Researcher: The target is the SUKH-3 immunity protein of a bacterial toxin-antitoxin system: MQCLTKSQYSEWLRQYQIIEEPYSREEAHRMFRLQFEAPEYARAQSAVVRWLFRTFGKFDGALVVFSDWPLYEPDEMAIITGLRRGHGDRRNLIDAPGHLFGKHEEAEAIGHCYLALLFGWNVYLYLPSGAVTVQFWEGDLVDVWTGDKQLENSIREVAERFHLQIKP

The starting design is an 85-residue minibinder: DKSRKLYEIMQEFRSNFSSSAVRLFIKIIKEMYRIKRDNPLDKEELLKLVLEENADKFEEIEKLINENQKKIFTISLLKVIEVIL

A model of the two together, with the target as the first chain:
Amino acid sequence: MQCLTKSQYSEWLRQYQIIEEPYSREEAHRMFRLQFEAPEYARAQSAVVRWLFRTFGKFDGALVVFSDWPLYEPDEMAIITGLRRGHGDRRNLIDAPGHLFGKHEEAEAIGHCYLALLFGWNVYLYLPSGAVTVQFWEGDLVDVWTGDKQLENSIREVAERFHLQIKP
Amino acid sequence: DKSRKLYEIMQEFRSNFSSSAVRLFIKIIKEMYRIKRDNPLDKEELLKLVLEENADKFEEIEKLINENQKKIFTISLLKVIEVIL
């Protein structure tokens, strides 16, 4: 995992032609959108994230951006600080809010998305393929944008497997 | 940068309010995110809905703060709404 400044992760998104923050972008309306309620239990939250990553295919990296980190509790901040320091980054989230995972770090990317569900964070997940973007909303909604109808259907099947309410 | 603006608001809020008031304020902000994601809203509409749906939390905060803090709280609330939208 590498921590990125806002300038660095915006450049990474631009390099892969990924729409930054698709919720607030009109150009994201051209994509298929799927929203489903997240599971309430920690085991199901972890499993849903792992099954989502399976639908993405071969893992070639990910960018995870925490949108609401100024709201995190002291114990939540301690966890994220510990993870960032464990990867050798001493900067705080104000200076380096992006989290870039390489092709061999899928488990770590899954773990960061799981923390978003567990702690109720507002988090974007971006893939270098640009085939899908996910927003985890406050621990209770998974919001998905994709230009690939087959991928939308595969993700819909994940939500159905876990008996999660899909929004109209 | 919305995250930096939110950080600055929260830093000021934490310096002026008790831990209990801060925790309630954070819960209110998380509800703003939930309300916003479900509805395209302007500032006045978001404020109205957050006040209505979180009246219990606003009543609890009102018990924890004095008159000087009430003015600061109102300013902070409006600043957060600006940042979130």
């Amino acid at each position: 995992m590498q921590c990125l400044t806002k300038s660095q992760y915006s450049e990474w998104l631009r390099q892969y032609q990924i729409i930054e923050e698709p919720y607030s972008r009109e150009e994201a309306h051209r994509m298929f959108r799927l929203q489903f309620e997240a599971p309430e239990y920690a085991r199901a939250q972890s499993a849903v994230v792992r099954w989502l990553f399976r639908t993405f295919g071969k893992f070639d990296g990910a960018l995870v951006v925490f949108s609401d980190w100024p709201l995190y509790e002291p114990d939540e901040m301690a966890i994220i600080t510990g993870l960032r320091r464990g990867h050798g980054d001493r900067r705080n989230l104000i200076d380096a809010p992006g989290h870039l995972f390489g092709k061999h770090e899928e488990a770590e990317a899954i773990g960061h998305c799981y923390l978003a569900l567990l702690f109720g964070w507002n988090v974007y997940l971006y893939l270098p393929s640009g085939a899908v973007t996910v927003q985890f909303w406050e621990g209770d909604l998974v919001d998905v944008w994709t230009g690939d109808k087959q991928l939308e259907n595969s993700i819909r099947e994940v939500a159905e497997r876990f008996h999660l309410q899909i929004k109209p | 940068d919305k995250s930096r603006k939110l950080y600055e608001i929260m830093q000021e809020f934490r310096s002026n309010f008790s831990s209990s008031a801060v925790r309630l304020f954070i819960k209110i902000i998380k509800e703003m995110y939930r309300i916003k994601r479900d509805n395209p809203l302007d500032k006045e509409e978001l404020l109205k809905l957050v006040l209505e749906e979180n009246a219990d939390k606003f009543e609890e905060i009102e018990k924890l703060i004095n008159e000087n803090q009430k003015k600061i709280f109102t300013i902070s609330l409006l600043k957060v709404i600006e940042v979130i939208l």

Where do they meet?

Modeller: The binder's first two helices cover the target's Asp68, Trp69, Pro70 and Leu71. Helix 1 also reaches the target's Ile94, and helix 2 its Tyr23, Trp137, Glu138 and Asp140. All structures and outcomes here are model predictions, so experiments might show something different.

Researcher: Is Tyr33→Gln, in binder helix 2, predicted to be beneficial, detrimental or neutral?

Modeller: Detrimental, compared with the start. Tyrosine packs against the target's Asp68 and Glu138, whereas glutamine rests on Trp137 instead. The binder's Arg4 also loses the target's Ile94. A broad ring probably fills this space better.

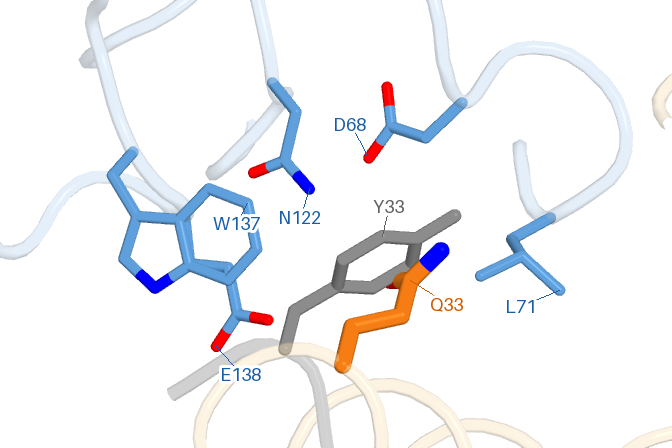
Tyr33→Gln, with the old side chain gray, the new one orange, and target residues including Asp68, Trp137 and Glu138 blue. The close-ups each come from a single predicted structure, whose polar contacts are dashed; the description keeps to bonds found in a majority of the models.

Researcher: If I introduce Asp38→His at the end of helix 2, does predicted binding go down?

Modeller: No, it goes up. Aspartate's salt bridge with the target's Lys167 disappears, and histidine only grazes the target's Arg33 and Leu141. Those contacts hardly explain the gain, though shedding a negative charge near the target's Asp140 may help. This mutant becomes the best design so far, and the next mutation builds on it.

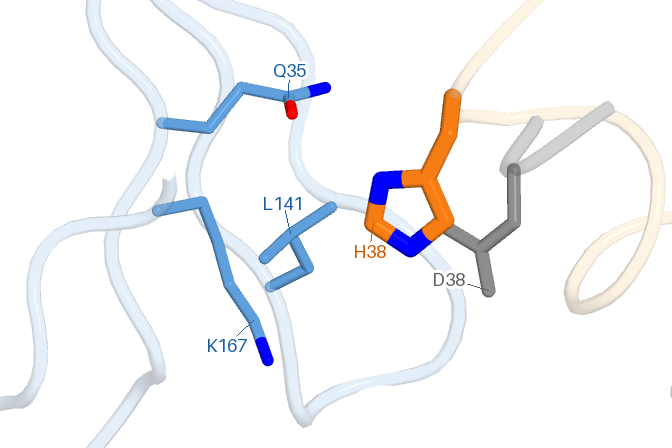
Asp38→His with target Gln35, Leu141 and Lys167.

Researcher: Would Leu6→Val, in helix 1, likely compromise the binder's hold?

Modeller: Yes, severely, according to the prediction. Leucine packs against the target's Pro70 and Leu71, while the valine mutant cannot be placed with confidence. Valine may be too short to reach that hydrophobic patch.

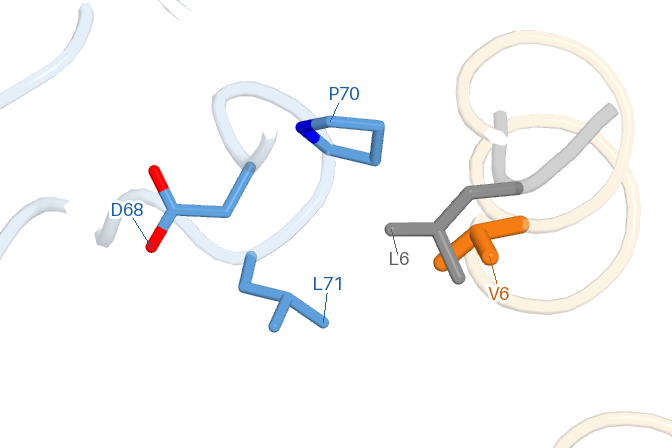
Leu6→Val with target Asp68, Pro70 and Leu71.

Researcher: Is Ile29→Gly, in helix 2, predicted to strengthen or weaken binding?

Modeller: To weaken it greatly. Isoleucine sits against the target's Leu71, which glycine scarcely reaches. The binder's Lys30 also trades its bonds to the target's Asp68, Gly120 and Glu138 for contacts with Leu71 and Glu76. Removing the side chain probably leaves a hollow and loosens the helix.

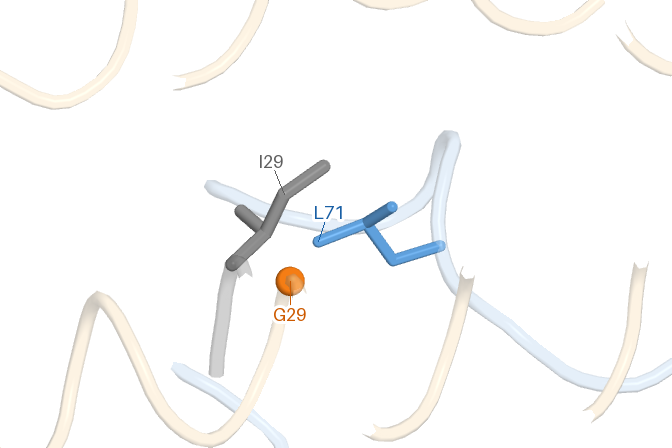
Ile29→Gly with target Leu71.

Researcher: Is Arg37→His, late in helix 2, likely to strengthen binding?

Modeller: No, it probably weakens it sharply. Arginine lies against the target's Trp137 and Leu141 and forms a salt bridge with Asp140. Histidine keeps the packing and hydrogen-bonds to Gln35, Trp137 and Asp143, but loses the bridge, while the binder's Lys30 loses the target's Asp68. The ring may fit awkwardly despite its new bonds.

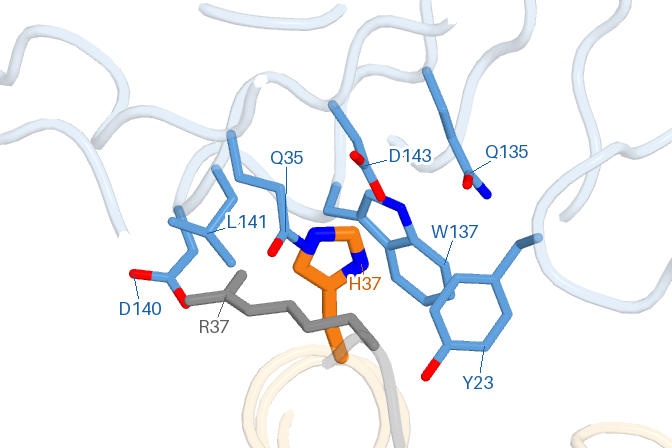
Arg37→His with target Gln35, Trp137, Asp140, Leu141 and Asp143.

Researcher: Which label fits the prediction for Leu6→Ala in helix 1: beneficial, detrimental or neutral?

Modeller: Strongly detrimental. As with valine, no reliable bound arrangement emerges. Both results suggest that covering the target's Pro70 and Leu71 takes leucine's reach, since even helix-friendly alanine cannot stand in.

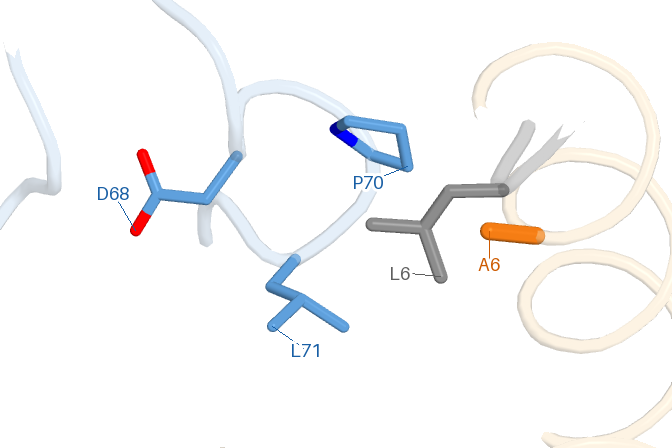
Leu6→Ala with target Asp68, Pro70 and Leu71.

Researcher: With Arg14→Asn, further along helix 1, does binding go down?

Modeller: Yes, it is predicted to drop steeply. Arginine donates a hydrogen bond to the backbone of the target's Pro70, while asparagine makes no lasting contact. It can donate hydrogen bonds too, but is probably too short to span the gap.

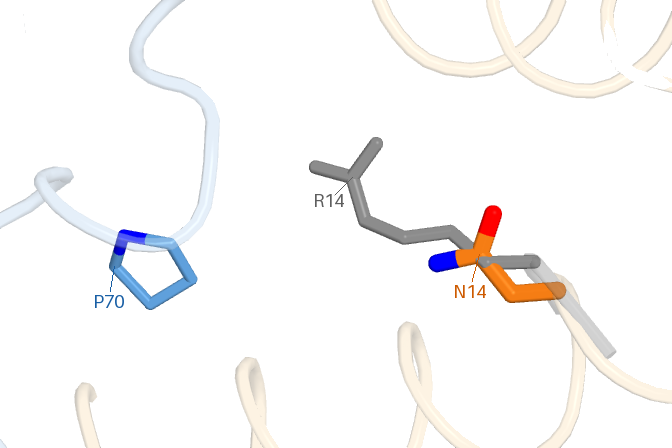
Arg14→Asn with target Pro70.

Researcher: Would Pro40→Met, in the loop after helix 2, compromise the hold?

Modeller: Yes, the predicted hold weakens. Proline only brushes the target's Tyr23, and methionine finds no consistent partner. So small a contact explains little, but proline's rigidity may help shape the loop.

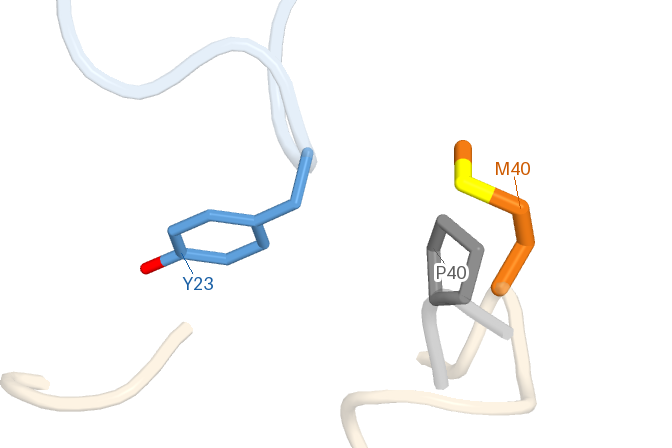
Pro40→Met with target Tyr23.

Researcher: Should Arg4→Trp, early in helix 1, strengthen or weaken binding?

Modeller: It is predicted to weaken it substantially. Arginine packs on the target's Ile94, hydrogen-bonds to its backbone and pairs with Asp95. Tryptophan retains only the packing, so its bulk apparently cannot replace the polar bonds.

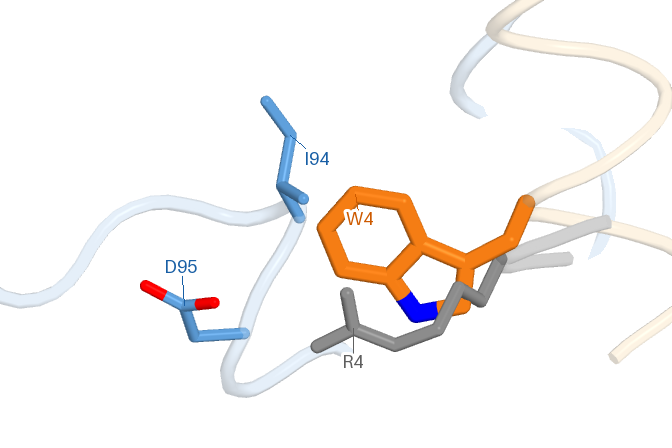
Arg4→Trp with target Ile94 and Asp95.

Researcher: Is Tyr7→Val, also in helix 1, likely to strengthen binding?

Modeller: No, it probably weakens it a great deal. Both side chains touch the target's Trp69, Pro70 and Ile94, but valine presumably covers them less fully. The binder's Arg14 also loses its hydrogen bond to the target's Pro70.

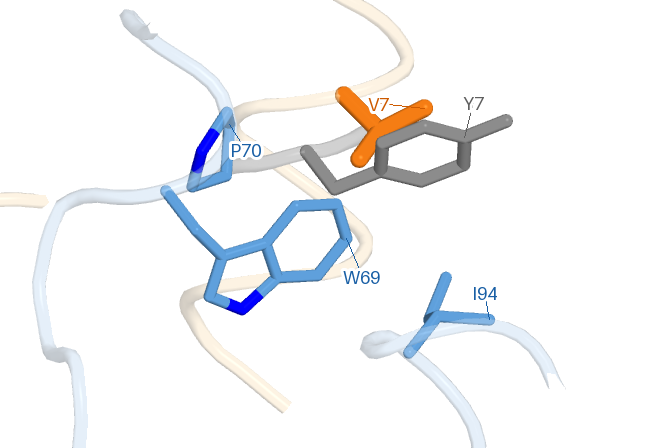
Tyr7→Val with target Trp69, Pro70 and Ile94.

Researcher: Is Tyr33→Lys, in helix 2, beneficial, detrimental or neutral?

Modeller: Highly detrimental in the prediction. In the best design so far, tyrosine touches the target's Asp68, Asn122, Trp137 and Glu138. Lysine contacts only Glu138, forming a salt bridge, while the binder's Lys30 loses its own bridges to Glu138 and Asp68. The lysines may compete, and, as with glutamine, the ring's broad packing is gone.

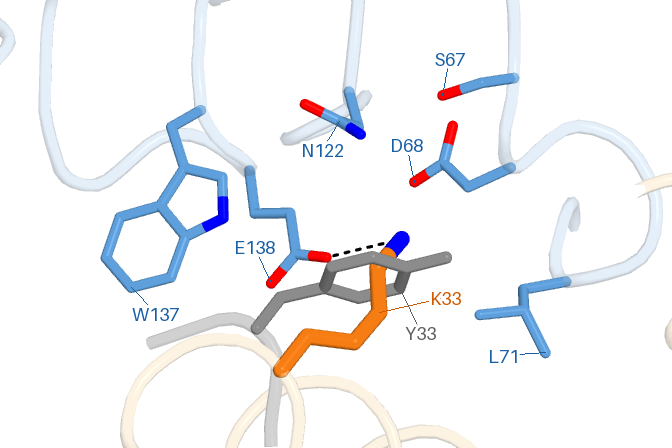
Tyr33→Lys with target Asp68, Asn122, Trp137 and Glu138.

Researcher: If I introduce Lys36→Glu in helix 2, does predicted binding fall?

Modeller: Yes, a long way. Lysine packs against the target's Tyr23 and Trp137. Glutamate stays on Tyr23 and adds a hydrogen bond there, but loses Trp137, and the binder's Lys30 and Tyr33 lose the target's Asp68. A long, positive side chain probably suits these aromatic rings and nearby acids better.

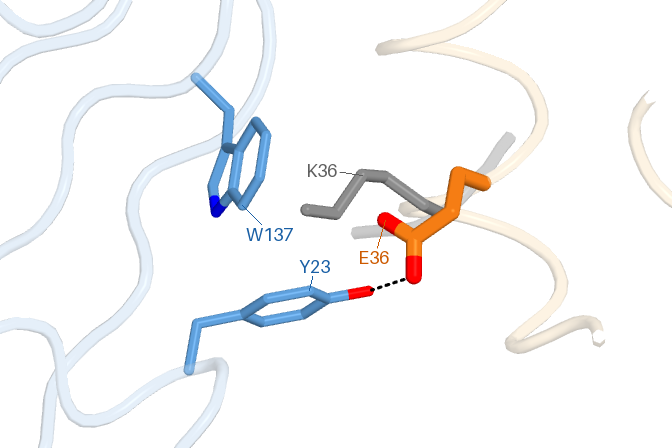
Lys36→Glu with target Tyr23 and Trp137.

Researcher: Would Ile26→Val, in helix 2, compromise the hold?

Modeller: Unlikely; the predicted hold stays about the same. Both residues pack against the target's Leu71, so the extra methyl group seems dispensable. With no clear gain, isoleucine stays.

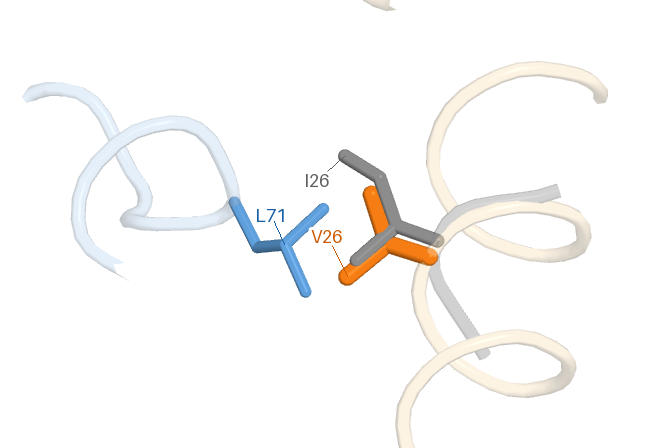
Ile26→Val with target Leu71.

Researcher: Is Arg37→Gly, in helix 2, predicted to strengthen or weaken binding?

Modeller: To strengthen it. Arginine's contacts with the target's Trp137, Asp140 and Leu141 vanish, and the backbone here hydrogen-bonds to the target's Gln35 instead of Arg33. The binder's Leu6, Lys30 and Arg34 gain packing on the target's Asp68, Glu138 and Asp140, respectively. Given the histidine result, removing bulk may let the helix settle closer. This mutant is now the best design so far.

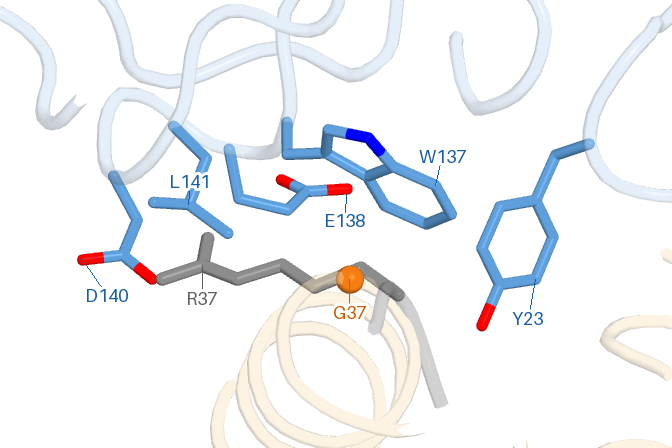
Arg37→Gly with target Trp137, Glu138, Asp140 and Leu141.

Researcher: On that background, is Lys30→Phe in helix 2 likely to strengthen binding?

Modeller: No, it probably weakens it drastically, and the mutant has no dependable bound position. Lysine forms a salt bridge with the target's Glu138 and a hydrogen bond to the Gly120 backbone. Phenylalanine can make neither and may crowd this polar spot.

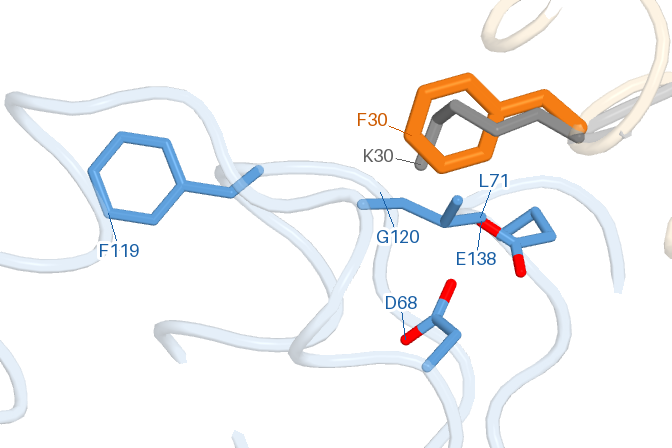
Lys30→Phe, overlaid on the earlier design's pose, with target Asp68, Gly120 and Glu138.

Researcher: Which design comes out best overall?

Modeller: The one carrying Asp38→His and Arg37→Gly: DKSRKLYEIMQEFRSNFSSSAVRLFIKIIKEMYRIKGHNPLDKEELLKLVLEENADKFEEIEKLINENQKKIFTISLLKVIEVIL

Its predicted binding is far better than the start's, with a confidently modelled interface. Its His38 now hydrogen-bonds to the target's Asp140 and packs against Leu141.

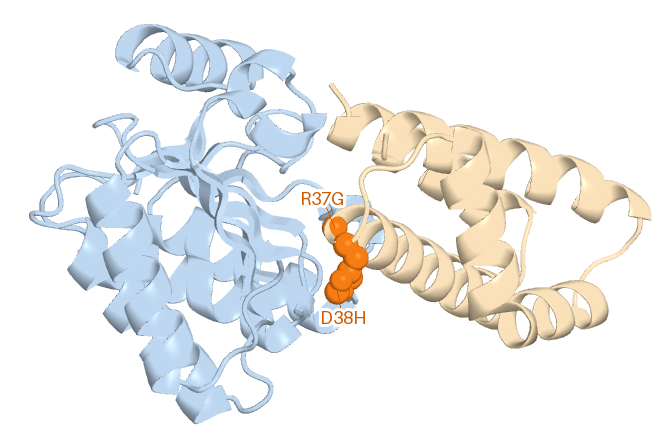
The final complex, with the target pale blue, the binder pale orange and the changed residues as orange spheres.

Researcher: So what does this target want from a binder?

Modeller: The predictions favor substantial hydrophobic side chains around the target's Trp69, Pro70 and Leu71: the binder's Leu6, Tyr7 and Ile29, with isoleucine or valine at 26. The binder's Tyr33 supplies a broad ring between the target's Asp68 and Trp137.

Around that core, they favor long, positive binder residues: Arg4 by the target's Ile94 and Asp95, Arg14 reaching the Pro70 backbone, Lys30 at Glu138 and Gly120, and Lys36 against Tyr23 and Trp137. Where helix 2 ends, they favor glycine at 37, histidine at 38 and proline at 40.

The changes to avoid are shrinking binder positions 6, 7, 14 or 29, replacing the ring at 33, putting aromatics at 4 or 30, reversing the charge at 36, and placing histidine at 37.